The target is a bacterial tRNA (cytidine(34)-2'-O)-methyltransferase, an enzyme that methylates a ribose in the anticodon of certain tRNAs. Its binding site here is an exposed beta strand with the helices and loops on either side, and the design set against it is an 88-residue minibinder.

Target sequence: MFNVVLVEPEIPSNTGNIIRLCANAGAQLHLIEPLGFKLNDAKMRRAGLDYHEFVSMRVHRSWQDFISHETVHAARMFAFTTRGASQLHHHTFAQDDWFIFGPETRGLSTELLAQFKPEQRVRLPMRPGNRSLNLSNAVAITVFEAWRQQDFAGGV

Starting binder: MKKKQKKFRVEAELDLEEFLELADWLMEQEEFPSASIWSPKPLGGGRLLVPVEMYIEEEKIKELLEILRKEIKKISKNAKIKIKELKN

Computed backbone of the complex, before any changes:
């Protein structure tokens, strides 16, 4: 099972799409507060989510609280940023890897990124001059690439 | 100076809307700076077992657990609540 971490997500429809993605792909989702929206917001609920999709979601009060409550392997945590030193396709992902994504408007903070080794700071390749990808698309691309490397184990 | 904390697991049986309301409420509570809501377990019939894990300073245990219990009951008057101390 892969782990997806959204640090301080800001847009409810992105998080709603990611909740469904993680449920469908068998990934565990972690939300790091503060959120830019209420979970019981109508825009969140309009993604068509039902209670079965929430069984793959956890909520933590802070990055430190997340680290205190979860059993993480620091060497298997990958921070996704447009400034990453390595590209997605250069990585071999393994079971229980952690994929870390920042807020939609500002990305992961410099302070948080400093906790990751350069080879753990990953970018999605893009054509020159383009905007960054929508958060839900970035998560989907990452999860499905990692799952592809596992030969889509557990999928049909 | 390091203050001594203990770890607790609070489980409540809630429906989806009640679970999301608790999560939203907890996010706004500065008195619970170390609290995580774990993945709910389906119980059937639209009911969820919702676990909350937290570290609480020893001198605040009774106060903070009572605040949390009262809010859960406010959200869901018939909620079944279990509280268990966990070894750190």
């Amino acid at each position: 099972m892969f782990n997806v971490v959204l640090v301080e997500p800001e847009i409810p429809s992105n998080t709603g799409n990611i909740i469904r993605l993680c449920a469908n792909a068998g990934a565990q989702l972690h939300l790091i507060e503060p959120l830019g929206f209420k979970l019981n917001d109508a825009k969140m609920r309009r993604a068509g989510l039902d209670y079965h999709e929430f069984v793959s979601m956890r909520v933590h009060r802070s990055w430190q609280d997340f680290i205190s409550h979860e059993t993480v392997h620091a060497a298997r945590m990958f921070a996704f940023t447009t400034r990453g030193a390595s590209q997605l396709h250069h990585h071999t992902f393994a079971q229980d890897d952690w994929f870390i994504f920042g807020p939609e408007t500002r990305g992961l903070s410099t302070e948080l990124l400093a906790q990751f080794k350069p080879e753990q700071r990953v970018r999605l390749p893009m054509r020159p001059g383009n905007r960054s990808l929508n958060l839900s698309n970035a998560v989907a691309i990452t999860v499905f690439e990692a799952w592809r490397q596992q030969d889509f184990a557990g999928g049909v | 100076m390091k203050k001594k904390q203990k770890k607790f697991r609070v489980e409540a049986e809630l429906d989806l809307e009640e679970f999301l309301e608790l999560a939203d409420w907890l996010m706004e509570q500065e008195e619970f700076p170390s609290a995580s809501i774990w993945s709910p377990k389906p119980l059937g019939g639209g009911r969820l077992l919702v676990p909350v894990e937290m570290y609480i300073e020893e001198e605040k245990i009774k106060e903070l657990l009572e605040i949390l219990r009262k809010e859960i009951k406010k959200i869901s008057k018939n909620a079944k609540i279990k509280i268990k101390e966990l070894k750190n």

At the outset, the backbone of binder I37 pairs with that of target V59 in the exposed strand. To one side, the binder's first helix lies over a hydrophobic patch formed by target L39, Y51 and F54. To the other is a more polar surface that includes target H60, R61, D65 and H69.

Every structure and every effect on binding described here is a computed prediction, with no measurement behind it. Each trial makes one mutation in the baseline, the best design so far, and is judged against it.

Trial 1 is M54K, in the binder's fourth strand, where the methionine only grazes target H69. The mutation is predicted to impair binding. No reliable bound structure emerges, so there are no new contacts to inspect. With so little contact to lose, the methionine may matter mainly to the binder's own fold, where a charged lysine could be a poor substitute.

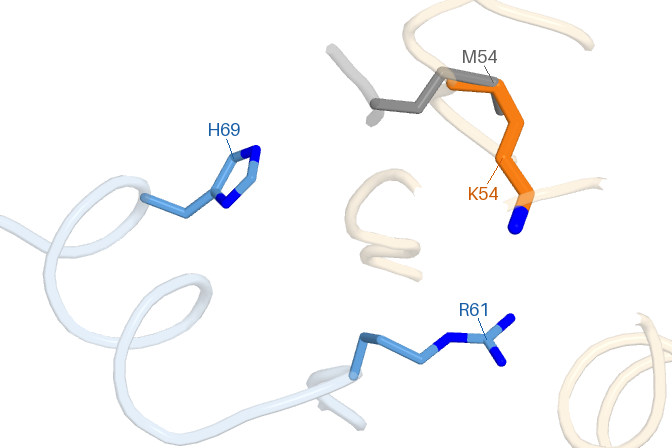
M54K near target R61 and H69, with the old side chain in gray, the new one in orange and target residues in blue. Here and below, any dashes link polar atoms that lie close in one sampled model; a bond that most other predictions lack is treated as absent in the text.

Trial 2, D24N, changes a first-helix aspartate that rests against target K38 and L39 and hydrogen-bonds to the backbone of L39 and N40. This is expected to hurt badly, and the binder can no longer be placed with confidence. Asparagine has nearly the same shape, which suggests that the carboxylate matters: it accepts hydrogen bonds through both oxygens and complements the nearby lysine's charge.

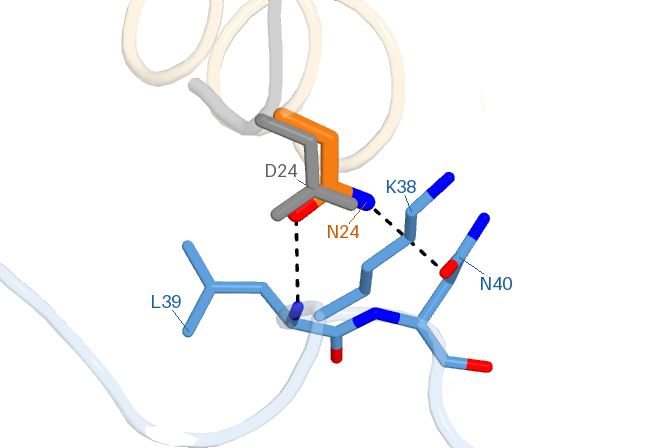
D24N beside target K38, L39 and N40.

In trial 3, P33S replaces a binder loop proline that brushes target R61. Binding is predicted to be severely impaired, and the bound arrangement becomes uncertain. That faint contact does not explain the result. Proline's rigidity may hold the loop so that the backbone of binder Q29 and F32 can hydrogen-bond to the arginine.

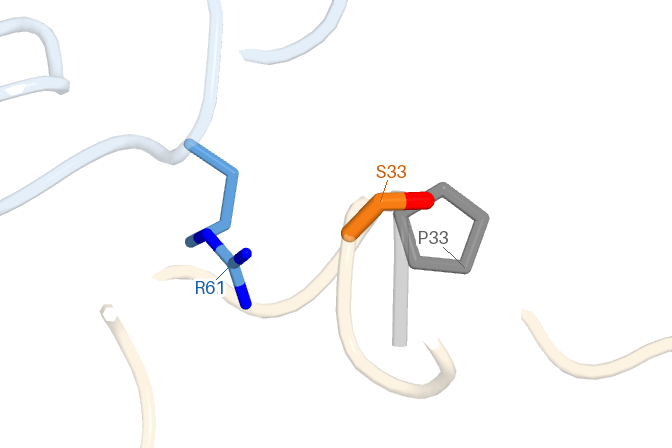
P33S next to target R61.

Binder Y55 lies against target H69 and hydrogen-bonds to the backbone of target S68. Trial 4 tests Y55L, which is expected to hurt. The mutant gives no trustworthy pose, but leucine lacks both the hydroxyl and the flat ring, and a ring is plausibly the better partner for histidine.

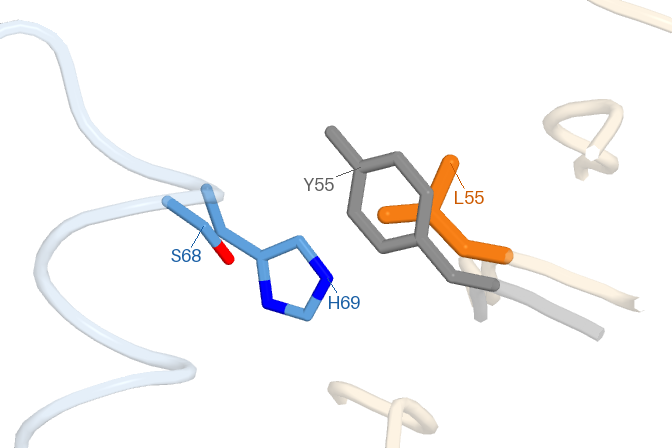
Y55L with target S68 and H69.

Trial 5 makes E53H in the fourth strand, where the binder's glutamate hydrogen-bonds through its backbone to target H69. The mutation is predicted to improve binding and joins the baseline. The new histidine meets H69 only lightly, while binder S34 trades its hydrogen bond to target D65 for one from its backbone to H69. These contacts offer no clear explanation, though removing a negative charge may suit a surface carrying target D65 and E70.

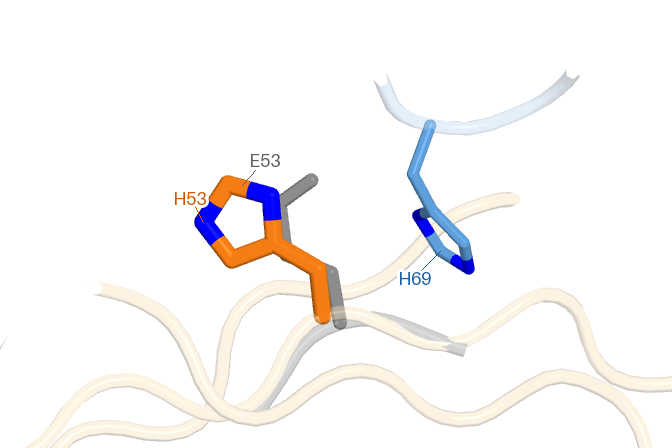
E53H alongside target H69.

Trial 6 returns to the binder's tyrosine with Y55E. In the current baseline it packs against target S68 and H69 and still bonds to the S68 backbone. The prediction is impaired binding. Glutamate hydrogen-bonds to S68, and binder S34 and A35 gain bonds elsewhere, but the packing on H69 is gone. Together with the leucine result, this points to the aromatic ring as the useful feature.

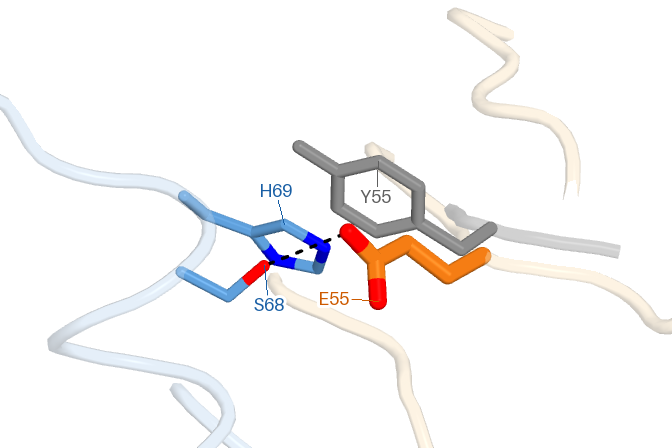
Y55E facing target S68 and H69.

Trial 7 is M27F, near the end of the binder's first helix, where methionine touches target E33, L35 and L39. It is expected to help greatly, and F27 is carried forward with H53. The phenylalanine keeps target E33 but leaves the leucines for V59, H60 and R61, and its backbone hydrogen-bonds to R61. Binder A35 now makes backbone hydrogen bonds with target R61 and D65, and binder S34 regains D65 while giving up its backbone bond to H69. The rigid ring probably seats the helix against the target strand, helping the neighboring polar groups line up.

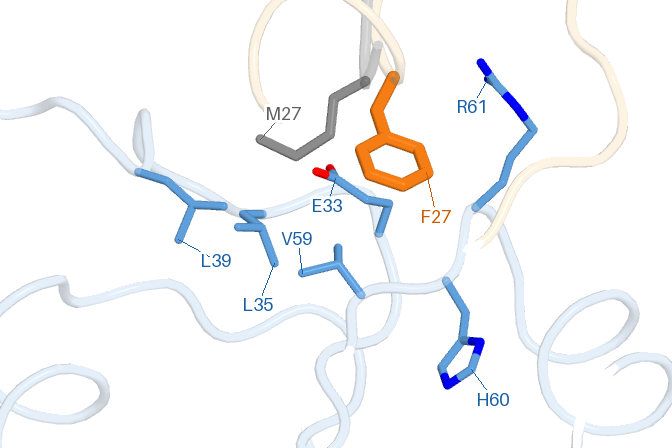
M27F among target E33, L35, L39, V59, H60 and R61.

In trial 8, P40L alters a binder loop proline that sits on target F54 and V55. Predicted binding is essentially unchanged, so the baseline keeps proline. Leucine retains only F54, while binder W38 picks up target E70. The small loss and gain may cancel.

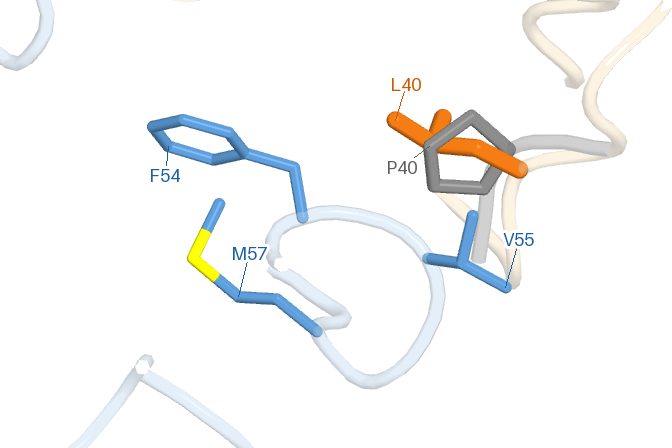
P40L near target F54, V55 and M57.

Binder L20, in the first helix, nestles against target L39, N40 and F54. Trial 9 enlarges it with L20F, and this is expected to hurt. Phenylalanine reaches the same residues, but binder F19 loses target F54 and binder P40 loses target V55. The extra bulk seems to unsettle neighboring contacts without finding a new partner in this design.

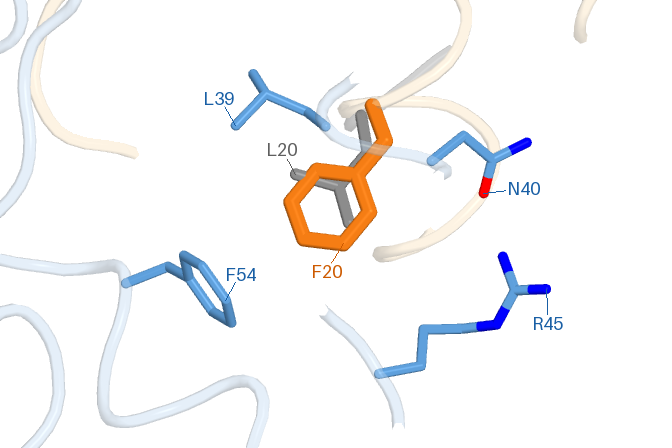
L20F with target L39, N40, R45 and F54.

Trial 10, S34Y, replaces a serine in the binder's second strand that hydrogen-bonds to target D65 and H69. The mutation is predicted to impair binding sharply. Tyrosine makes neither bond and scarcely contacts either residue. It still has a hydroxyl, but probably holds it much too far from the backbone to do the serine's job.

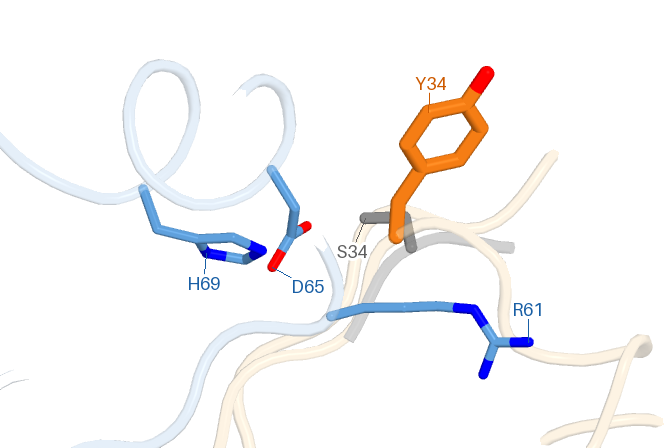
S34Y beside target R61, D65 and H69.

Trial 11 makes E21S at a first-helix position with only a glancing contact to target N40. It is expected neither to help nor to hurt, and is not kept. The serine does form a hydrogen bond to N40, but a bond at the rim of an interface may be worth little more than the bond to water it replaces.

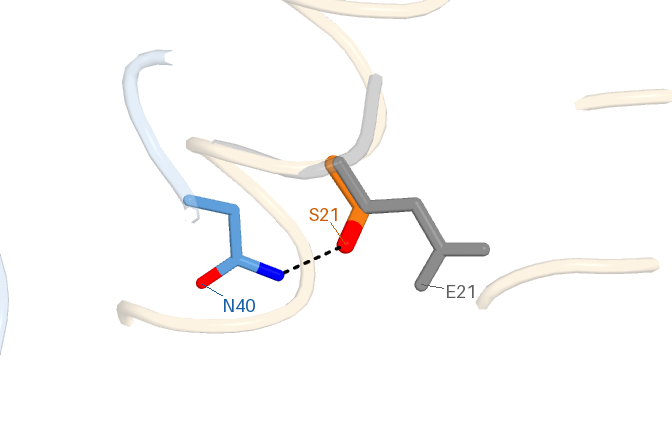
E21S next to target N40.

With S34W, trial 12 revisits the binder serine that bonds to target D65 and H69. Binding is predicted to be impaired, though less than with tyrosine. Tryptophan loses the hydrogen bonds but lies against target Q64 and D65, which may partly compensate. Since the larger ring does less harm, size alone is unlikely to explain the two results.

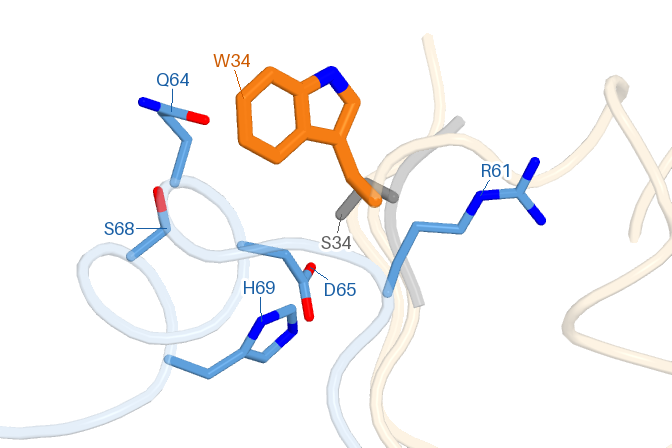
S34W amid target R61, Q64, D65, S68 and H69.

Trial 13 is L48T, in the binder's fourth strand, where leucine leans on target Y51. The change is expected to hurt. Threonine hardly reaches the tyrosine, and other contacts shift: binder S39 moves from target R58 toward V55 and M57, binder P40 leaves V55, and binder Y55 loses its bond to target S68. A short, polar side chain likely covers the Y51 ring too poorly to steady this end of the interface.

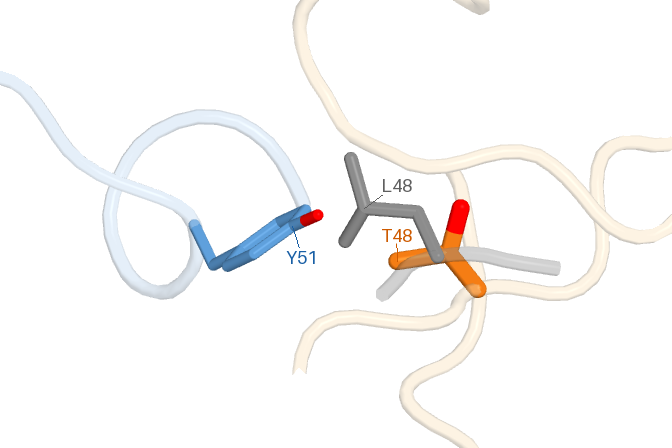
L48T opposite target Y51.

In trial 14, W38M swaps out a second-strand tryptophan that packs against target R58 and H69. This is predicted to improve binding, and M38 enters the baseline. Methionine keeps both partners, binder S39 gains packing on R58, and binder Y55 drops its hydrogen bond to the backbone of target S68. A slimmer, flexible side chain may fit more easily here, although the contacts change too little to be sure.

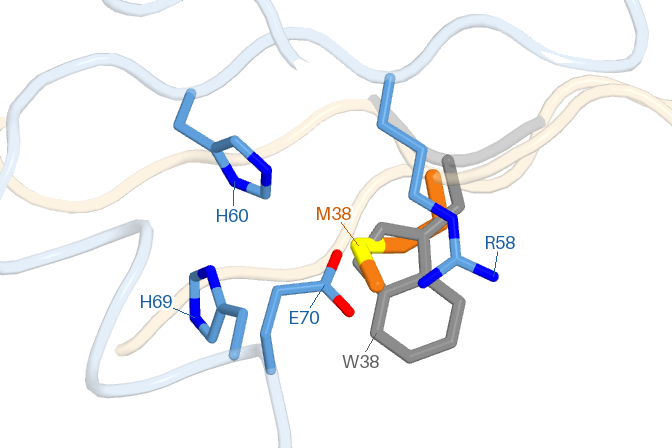
W38M with target R58, H60, H69 and E70.

Next door, binder S39 hydrogen-bonds to target Q28 and R58 and also rests against the arginine. Trial 15 adds a methyl group with S39T, which is expected to hurt. Threonine preserves the R58 contacts but loses Q28, perhaps because its branched side chain cannot aim the hydroxyl at both.

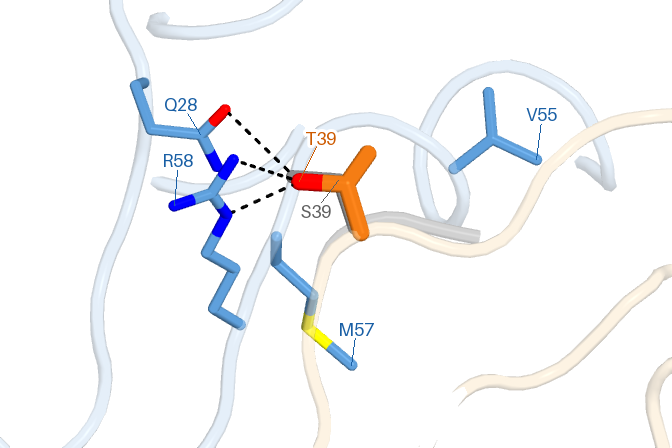
S39T near target Q28, V55, M57 and R58.

Trial 16 tries L20F again, now with M38 present and the binder's leucine still touching target L39, N40 and F54. This time predicted binding holds about level, and leucine stays. The ring keeps those partners and adds target R45, while binder F19 again loses target F54. The added contact may offset that loss, and binder P40 also keeps its hold on target V55, which could explain the difference from trial 9.

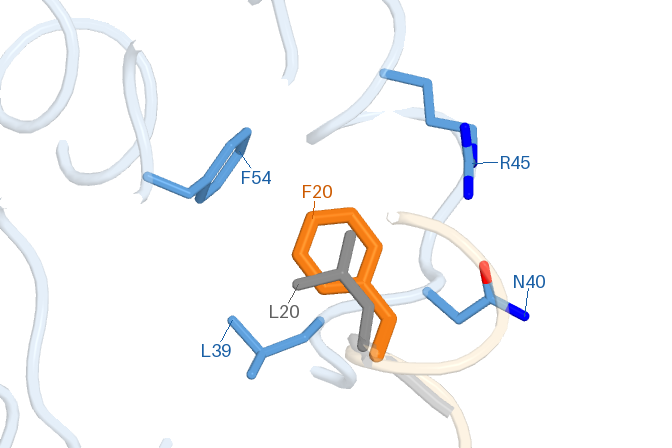
L20F in the M38 design, with target L39, N40, R45 and F54.

The best design overall carries M27F, W38M and E53H. It has a confidently modelled interface and is predicted to bind far better than the starting binder.

Final binder: MKKKQKKFRVEAELDLEEFLELADWLFEQEEFPSASIMSPKPLGGGRLLVPVHMYIEEEKIKELLEILRKEIKKISKNAKIKIKELKN

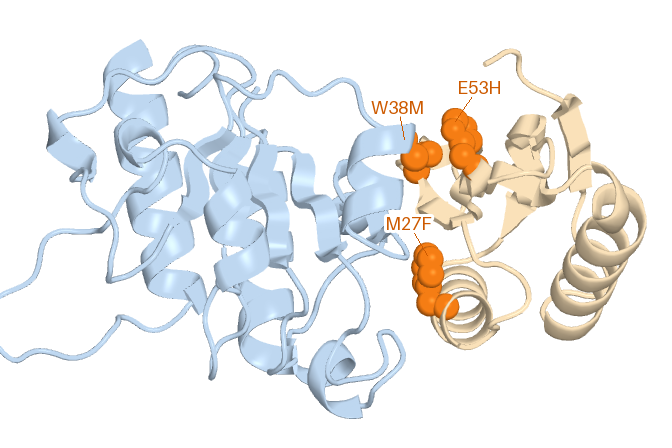
The final complex, with the target in pale blue, the binder in pale orange and the side chains changed by M27F, W38M and E53H as orange spheres.

The predictions favor a binder that pairs its backbone with the target's exposed strand, through binder A35 and I37, and covers the surfaces on both sides. Over the hydrophobic patch around target Y51 and F54, binder L16, F19, L20 and L48 supply nonpolar packing. Threonine at binder position 48 is disfavored, and phenylalanine at 20 is neutral at best. Further along the helix, the strongest preferences are aspartate at 24, facing the backbone of target L39 and N40, and phenylalanine at 27, against target V59, H60 and R61.

Among the polar contacts, the predictions favor serines at binder positions 34 and 39, small enough to hydrogen-bond to target D65 and to target Q28 and R58, respectively. Around target H69, they prefer methionine to tryptophan at binder position 38, histidine to glutamate at 53, and tyrosine to either leucine or glutamate at 55. They argue against aromatic rings at 34, threonine at 39 and asparagine at 24. Binder positions 21 and 40 tolerate the mutations tried, but light contact is no guarantee of freedom: binder P33 and M54 hardly meet the target, yet the substitutions tested at both are predicted to impair binding, possibly because these residues hold the binder in shape.